# Fitting an antibody to the Bkd operon transcriptional regulator

On one face of the bacterial Bkd operon transcriptional regulator, a helix lies beside a strand and the loop that follows it. Hydrophobic side chains mix there with polar groups and exposed backbone. This was the surface covered by a series of antibody Fv variants.

Target sequence: MPISVFASIKLERQREEELERFNAAISRWPEVVDCYLMTGQRDYLLRIVVRDLHAYDRFLNEKLTRLDGVASIESSFALSQIKRSNQLPI

Starting Fv: VH: QVQLQESGPGLVKPSQTLSLTCSFSGFSLNNLGFGLGWIRQPSGKGLEWLAYIKIADHTGYNPSLKSRLTISKDTSKNQVSLKITSVTAADTAVYFCARHFQLIFLYWGQGTLVTVSS VL: DIQMTQSTSSLSASVGDRVTITCRASQRIDRYLAWYQQKPGKAVKLLIYYASYLFQGVPSRFSGSGSGTDYTLTISSLQQEDFATYFCQQHYDNTATFGQGTKLEIK

Folding the sequences together gives this model.
């Protein structure tokens, strides 16, 4: 029923203040269920859970793209969840 | 609320260039997952995708028509345009604009009829 | 280059019937498939995306299934308002191709 979309985020600048603002905004949004600060060419990976693509379109338009300092967003729809585990392999 | 309105010339003579405009509201073209596309339907026939456009001028075209198509945007006017060169009677169709996510066409305009006739 | 085939161009059924419409791709499309409904004089509506996900506002009597090259749209209990033409569409590999359409006529 609900869908997951992974959003790969590039910020314009990666200073501590910009990261803190982004983190604070993300923390307020219930649609964002996972958020990782990433190494490499992109800065964040989000898992966004919404009812459907209509709701994702609204989330992007009303929230994520309105953040100051977001340079680009790449969205990938999750077709299915093959595996999920709450237990770390130790 | 997403709204899409196609406009076009109605009648075009063969060999001329057909220009279509999609005016939209309720969204912007600044998110990279979503864009606009054009689809056409000749009378009594099926649907044929023509082109898409996304932010940063990412565009794609139906390979069979690519040499005749140009899609462009004017973000200041919330408009996307399609040009089709060297039209023939085979280009007579209803032309739809649609908002898409990775070529899933979520919202369609009502369409505009274009007739190519002498 | 990917061709979509809806082998049935027209189908007649009664209100309350279970109806299945099929669509076959010329190559594997990995569930990159959508279904649309078109009624005369009305805007085209998205019904199903990624083979099996219902779009907002679509009644639960509609469902989609399939994988690889073979896909189906099912209406579990046909209603009067379901008279329409139904198109499948692939969107694999940044192209889009529609099937020829299946016209559903209600007796």
């Amino acid at each position: 029923m609900p869908i997951s979309v992974f959003a790969s985020i590039k910020l314009e600048r990666q200073r501590e203040e910009e990261l803190e603002r982004f983190n604070a905004a993300i923390s307020r949004w219930p649609e964002v269920v996972d958020c990782y600060l990433m190494t490499g060419q992109r800065d964040y990976l989000l898992r966004i859970v919404v009812r459907d693509l209509h709701a994702y379109d609204r989330f992007l338009n009303e929230k994520l793209t309105r953040l100051d300092g977001v340079a680009s967003i790449e969205s990938s729809f999750a077709l299915s969840q093959i595996k999920r585990s709450n237990q770390l392999p130790i | 609320q997403v709204q899409l309105q196609e406009s076009g010339p109605g009648l075009v003579k063969p060999s001329q260039t057909l220009s279509l405009t999609c005016s939209f509201s309720g969204f912007s073209l600044n998110n990279l997952g979503f864009g606009l596309g054009w689809i056409r339907q000749p009378s009594g026939k099926g649907l044929e995708w023509l082109a898409y456009i996304k932010i940063a001028d990412h565009t794609g075209y139906n390979p069979s028509l690519k040499s005749r198509l140009t899609i462009s945007k004017d973000t200041s006017k919330n408009q996307v345009s399609l040009k089709i060169t060297s039209v023939t009677a085979a280009d007579t169709a209803v032309y739809f604009c649609a908002r898409h996510f990775q070529l899933i066409f979520l919202y369609w305009g009502q369409g505009t009829l274009v007739t190519v006739s002498s | 280059d990917i061709q979509m085939t809806q082998s049935t161009s027209s189908l007649s059924a009664s209100v309350g019937d279970r109806v299945t419409i099929t669509c076959r791709a010329s190559q594997r499309i990995d569930r990159y498939l959508a279904w649309y409904q078109q009624k005369p004089g009305k805007a085209v509506k998205l019904l199903i995306y990624y083979a099996s996900y219902l779009f907002q506002g679509v009644p639960s009597r509609f469902s989609g299934s399939g994988s690889g090259t073979d896909y189906t749209l099912t209406i579990s209990s046909l209603q009067q308002e379901d008279f329409a033409t139904y198109f499948c569409q692939q969107h694999y590999d940044n192209t889009a191709t529609f099937g020829q359409g299946t016209k559903l006529e209600i007796k």

Every structure here was predicted, and every effect on binding was computed from it rather than measured. Each candidate was made from the best design so far, called the template, and ranked against it. Antibody residues carry H: for the heavy chain or L: for the light chain, while target residues have no prefix. Numbering runs sequentially along each chain and follows no antibody scheme.

## The helix face and the neighbouring strand

Candidate 1 combined H:F34W and L:R31S. In CDR-H1, H:F34 rested against Y56, D57 and L60 of the helix, while L:R31 in CDR-L1 only grazed L79. The modelled interaction got weaker, and the antibody could not be placed with confidence. Tryptophan may be too bulky for that spot, although the light-chain edit could also have contributed.

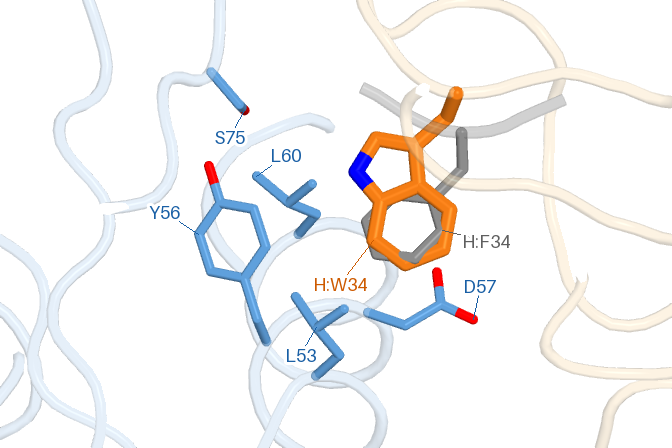
H:F34W near L53, Y56, D57 and L60, with the old side chain in gray, the new one in orange and target residues in blue. The close-ups each come from a single predicted structure, whose polar contacts are dashed; the text counts only contacts that most of the models share.

Candidate 2 carried H:F101L and L:D30W. The ring of H:F101 in CDR-H3 bridged helix and strand, touching L53, Y56, S75 and F77, and L:D30 just brushed L79. Predicted affinity fell sharply, with no reliable pose to inspect. Leucine is hydrophobic too, but it may lack the broad, flat face needed to span those residues.

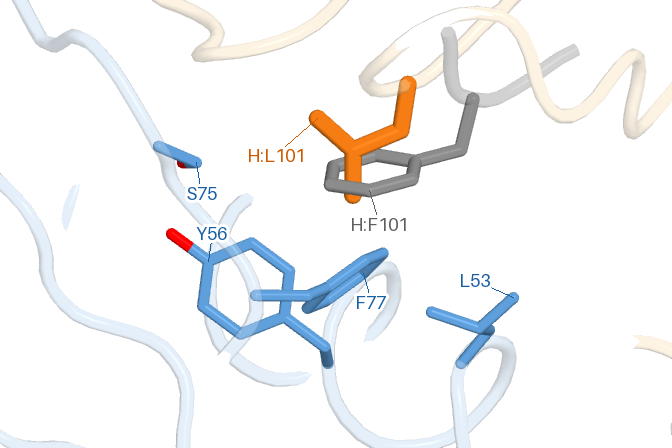
H:F101L with L53, Y56, S75 and F77 of the target.

Candidate 3 paired H:L32F with L:Q56S. H:L32 in CDR-H1 lay on the strand at S72 and I73, while L:Q56 in CDR-L2 leaned on H54 and hydrogen-bonded to D52 through its own backbone. The modelled interface improved, and this became the template.

The phenylalanine kept the strand contacts and added A71, and neighbouring H:N31 gained hydrogen bonds to the side chain and backbone of D57. L:S56 hardly reached D52 or H54. Wider coverage of the strand is a plausible reason for the gain, though neither edit was tested alone.

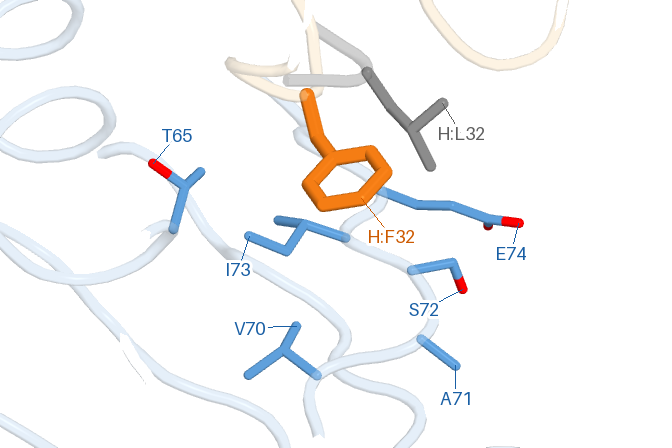
H:L32F beside A71, S72 and I73 of the target.

Candidate 4 brought together H:N31V, H:F101I and L:S56Y. H:N31 had hydrogen-bonded to D57 and touched L60 and N61, H:F101 had covered L53, Y56 and S75, and L:S56 had skimmed D52 and H54. The modelled interaction became much weaker, and no trustworthy arrangement emerged. Valine cannot make asparagine's side-chain hydrogen bonds, and branched isoleucine is a poor copy of a ring, so either loss may have mattered.

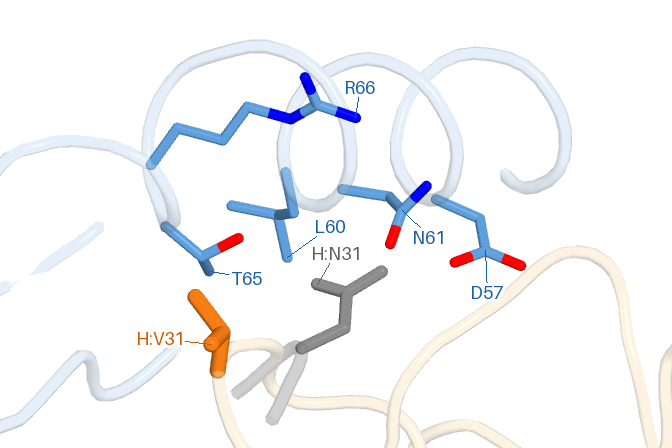
H:N31V near D57, L60 and N61, with the variant laid onto the template's pose.

## Around the start of the helix

In candidate 5, the edits were H:L106Y and L:S56R. H:L106 in CDR-H3 sat against L53, and L:S56 lay at the fringe of D52 and H54. The modelled interface deteriorated badly, leaving the antibody's position uncertain. Both replacements are larger than the originals and may have crowded this end of the helix.

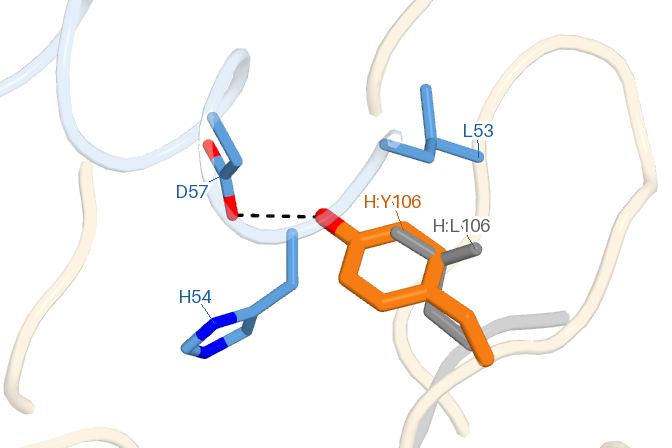
H:L106Y alongside target residues L53, H54 and D57.

Candidate 6 introduced H:R99V, H:L106I and L:Y49M. H:R99 in CDR-H3 formed a salt bridge with D57, and H:L106 touched L53. The framework residue L:Y49 lay against L53 and F77 and hydrogen-bonded to the L53 backbone. A steep fall in predicted affinity followed, without a dependable pose. Valine has no charge to offer D57 and methionine has neither ring nor hydroxyl, so several interactions probably suffered together.

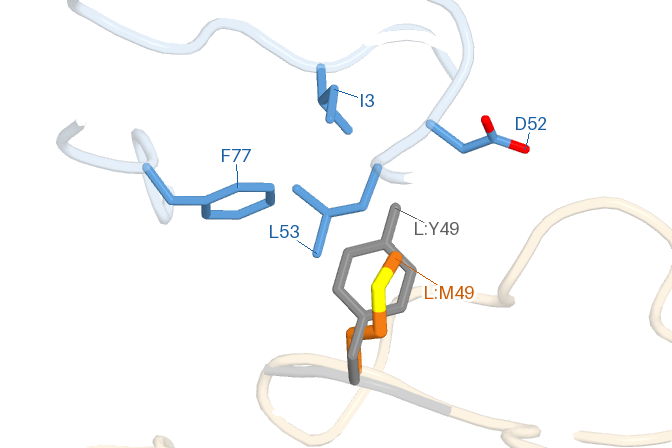
L:Y49M near I3, D52, L53 and F77, with the variant superimposed on the template's pose.

Candidate 7 tested H:R99N with H:Y107S. These replaced the arginine paired with D57 and a CDR-H3 tyrosine that both pressed against H54 and hydrogen-bonded to it. The modelled interaction was far weaker, and the new contacts could not be assigned. Neutral asparagine cannot form a salt bridge, and serine is probably too short to cover the histidine.

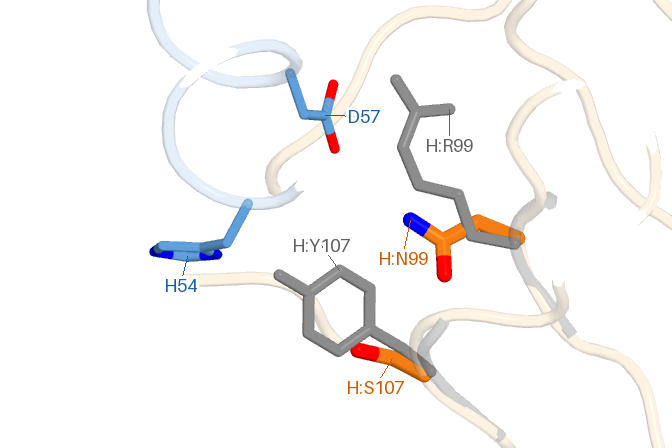
H:Y107S and H:R99N with H54 and D57, shown with the variant laid onto the template's pose.

## The flanks under CDR-H1 and CDR-L2

Candidate 8 combined H:I55K and L:Y53N. H:I55 in CDR-H2 had no consistent contact with the target. L:Y53 in CDR-L2 covered I3 and F77 and hydrogen-bonded to the backbone of L79. Predicted affinity dropped a long way, and the pose was unresolved. Asparagine likely could not match tyrosine's combination of hydrophobic surface and polar reach, though an indirect effect of the lysine remains possible.

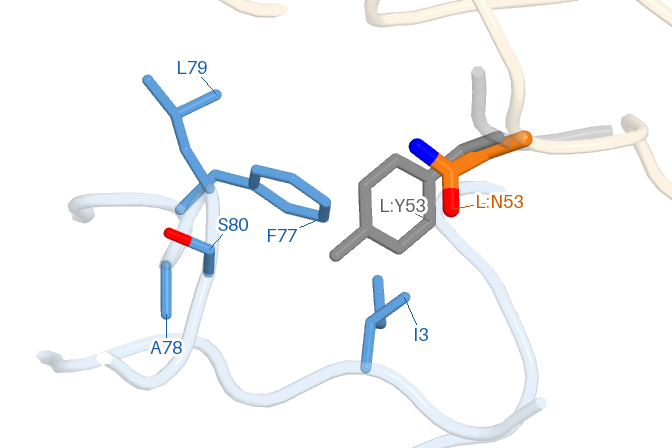
L:Y53N with I3, F77, A78 and L79 of the target.

Candidate 9 carried H:G33S, L:S52D and L:F55S. H:G33 made only glancing contact with S75, L:S52 had no regular partner on the target, and L:F55 rested on H54. The modelled interface improved greatly, and all three edits passed into the template.

The new H:S33 hydrogen-bonded to S75, while L:D52 still had no steady contact and L:S55 scarcely met H54. Elsewhere, H:I104 settled against L53, H:L106 reached H54, and L:S56 hydrogen-bonded to D52. Hydrogen bonds from H:N31 to the D57 backbone and from H:Y107 to H54 disappeared. The gain may reflect the added hydroxyl at the strand, repacking around the helix once the phenylalanine was gone, or both.

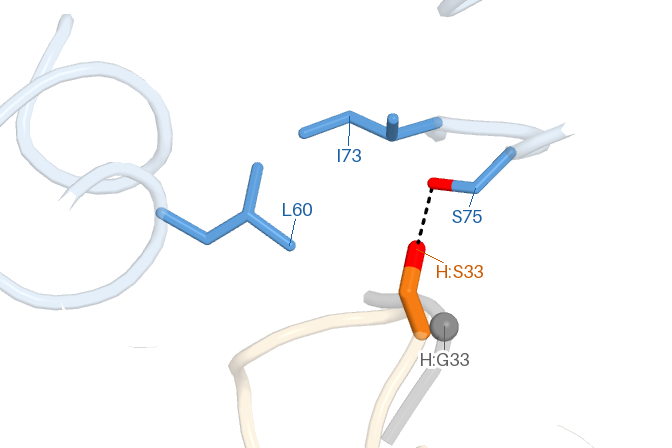
H:G33S near target residues L60, I73 and S75.

Candidate 10 made the edits H:N31W and L:Y53H. In the template, H:N31 hydrogen-bonded to D57 and N61 and touched L60. L:Y53 lay over I3, F77 and L79, with hydrogen bonds to the backbone of A78 and L79. The modelled interaction weakened markedly.

Tryptophan spread across L60, N61 and T65 without asparagine's hydrogen bonds, and histidine retained only a faint touch on I3. Among other shifts, H:F32 lost T65 and A71, and H:S33 switched from the side chain of S75 to its backbone. The added bulk apparently could not make up for losses on both flanks.

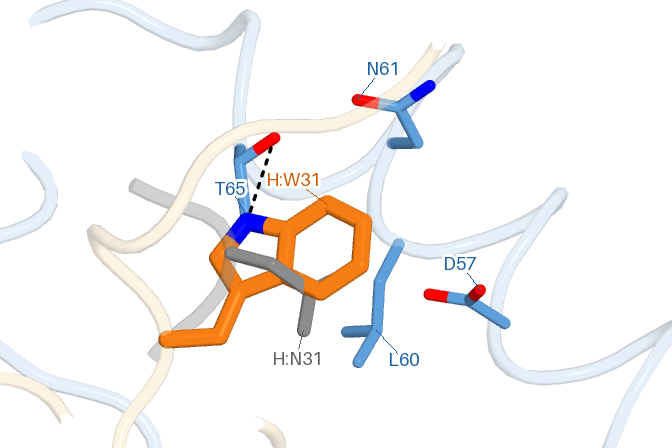
H:N31W beside D57, L60, N61 and T65 of the target.

Candidate 11 combined H:F32L, H:S33L and H:L106D. H:F32 had covered T65, A71, S72 and I73, H:S33 had hydrogen-bonded to S75, and H:L106 had lain against L53 and H54. Predicted affinity fell heavily, and no convincing pose was found. Likely costs include the smaller side chain on the strand, the missing hydroxyl, and a negative charge placed beside hydrophobic L53.

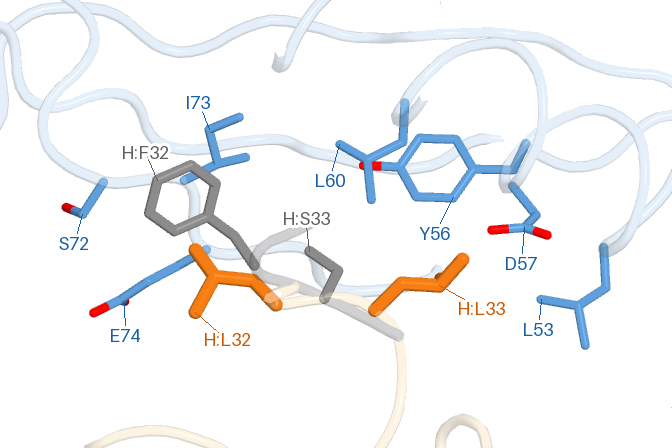
H:F32L and H:S33L with target residues including Y56, L60, S72 and I73.

Candidate 12 paired L:Y49N with L:S56T. L:Y49 sat against L53 and F77, while L:S56 hydrogen-bonded to D52 and touched H54. The modelled interface deteriorated severely.

Threonine engaged D52 through both side chain and backbone, but asparagine hardly reached L53 or F77. Across the interface, H:N31 lost its hydrogen bonds to D57 and N61. Removing the ring from a hydrophobic patch seems the likelier cause, and new contacts such as L:Y32 on L79 did not compensate.

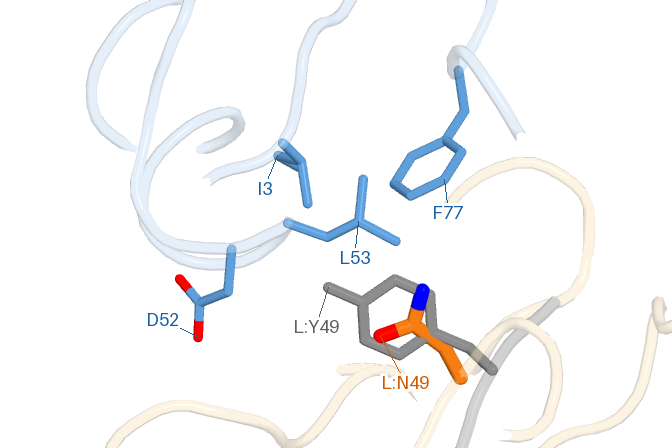
L:Y49N with target residues I3, D52, L53 and F77.

## Along the strand and out to the rim

Candidate 13 introduced H:F32Y and H:F101V. The first phenylalanine lay over T65, A71, S72 and I73, and the second over L53, Y56 and S75. The result was a much weaker modelled interaction with no reliable geometry. As with leucine and isoleucine, valine may have been unable to fill the space of the H:F101 ring. The effect of the extra hydroxyl at H:32 could not be separated out.

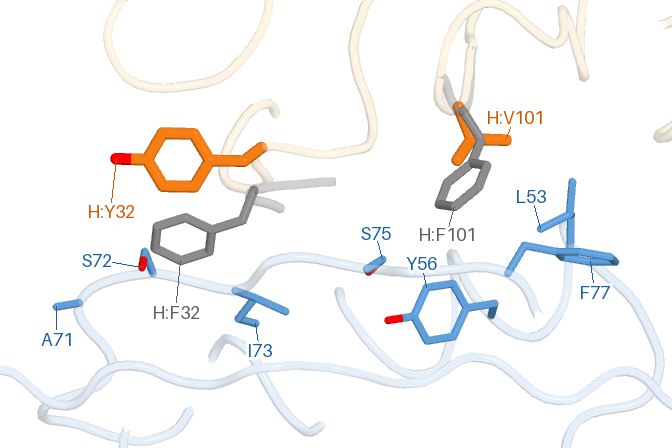
H:F32Y and H:F101V near L53, Y56, S72, I73 and S75, with the variant placed on the template's pose.

Candidate 14 consisted of H:L29I and L:D30N. H:L29 in CDR-H1 made no lasting target contact, and L:D30 in CDR-L1 lightly brushed L79. Predicted affinity rose, and both edits joined the template. H:I29 still had no steady partner and L:N30 still only brushed L79, so the contacts do not explain the gain.

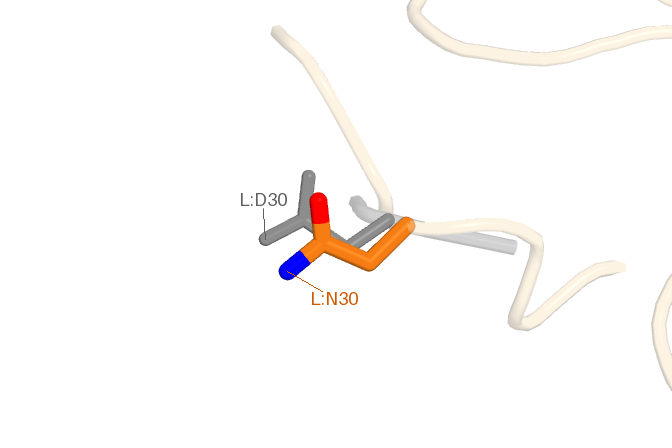
L:D30N, with no target residue close enough to be drawn.

Candidate 15 carried H:R99L and L:Y50A. H:R99 supplied the salt bridge to D57, and L:Y50 in CDR-L2 lay across F77 and L79. There was a large deterioration in the modelled interface.

Leucine made only marginal contact with D57, and alanine kept F77 but lost L79. H:F101 and H:I104 picked up contact with F77 as L:Y53 gave it up. The lost charge pairing and thinner coverage of the loop could each account for the decline.

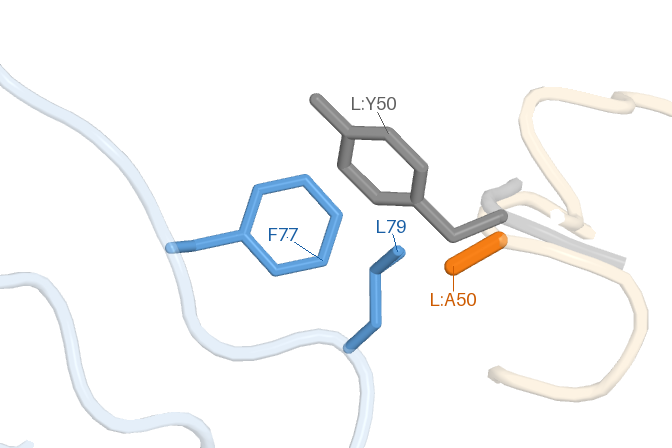
L:Y50A next to F77 and L79 of the target.

Candidate 16 brought together H:F34R, H:Y107L and L:Y53V. H:F34 rested on L53, Y56, D57 and L60, and H:Y107 on H54. L:Y53 covered I3 and F77 while hydrogen-bonding to the L79 backbone. Predicted affinity fell steeply, and the antibody's placement was uncertain. Although arginine might in principle pair with D57, its charge would sit among largely hydrophobic neighbours, and removing three aromatic rings probably cost considerable packing.

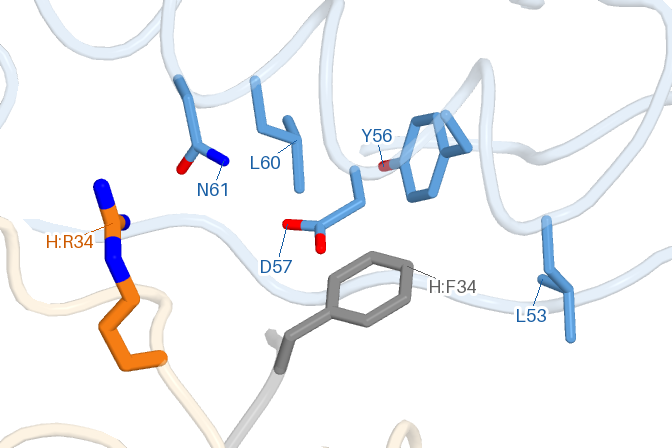
H:F34R near L53, Y56, D57 and L60, with the variant overlaid on the template's pose.

Candidate 17 combined H:F32P and H:Q102H. H:F32 spanned T65, A71, S72 and I73, and H:Q102 in CDR-H3 hydrogen-bonded to the backbone of S75. The modelled interaction got weaker. Proline held on to I73 alone, and histidine merely grazed S75, suggesting a looser fit along the strand at both sites.

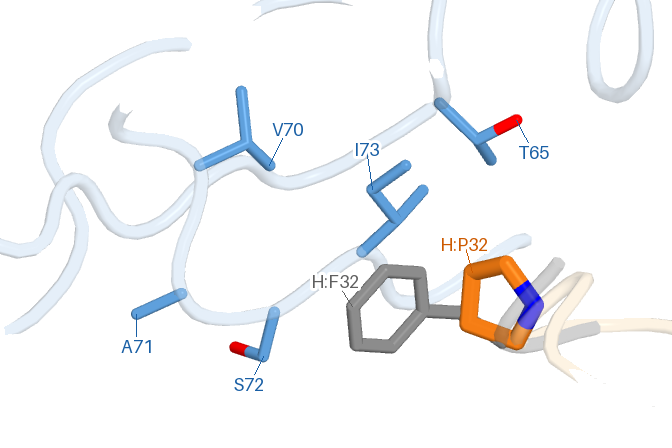
H:F32P with target residues T65, A71, S72 and I73.

## The interface as a whole

Candidate 14 was the best design overall, with a confidently modelled interface and predicted affinity far above that of the start. It carried H:L29I, H:L32F and H:G33S, together with L:D30N, L:S52D, L:F55S and L:Q56S.

Final Fv: VH: QVQLQESGPGLVKPSQTLSLTCSFSGFSINNFSFGLGWIRQPSGKGLEWLAYIKIADHTGYNPSLKSRLTISKDTSKNQVSLKITSVTAADTAVYFCARHFQLIFLYWGQGTLVTVSS VL: DIQMTQSTSSLSASVGDRVTITCRASQRINRYLAWYQQKPGKAVKLLIYYADYLSSGVPSRFSGSGSGTDYTLTISSLQQEDFATYFCQQHYDNTATFGQGTKLEIK

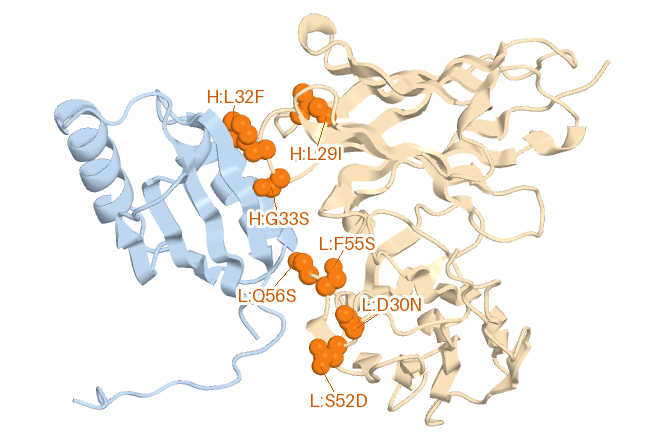
The final complex, with the target in pale blue, the binder in pale orange and side chains that differ from the start as orange spheres.

For this target, the predictions favor aromatic coverage of the hydrophobic surface. That means phenylalanines at H:34 and H:101 over L53 and Y56, another at H:32 along the strand, and tyrosines at L:49, L:50 and L:53 around F77. Aliphatic H:I104 and H:L106 complete the packing on L53, and H:Y107 covers H54.

Around that packing, they favor well-matched polar partners: arginine at H:99 for D57, asparagine at H:31 for D57 and N61, and serine at H:33 and glutamine at H:102 for the side chain and backbone of S75. Small serines at L:55 and L:56 suited the edge near D52 and H54.

Because edits always came in groups, these individual preferences are inferences. Taken together, the predictions argue against trading the central rings for smaller side chains, removing the positive charge opposite D57, or putting extra bulk or charge against the hydrophobic face of the helix.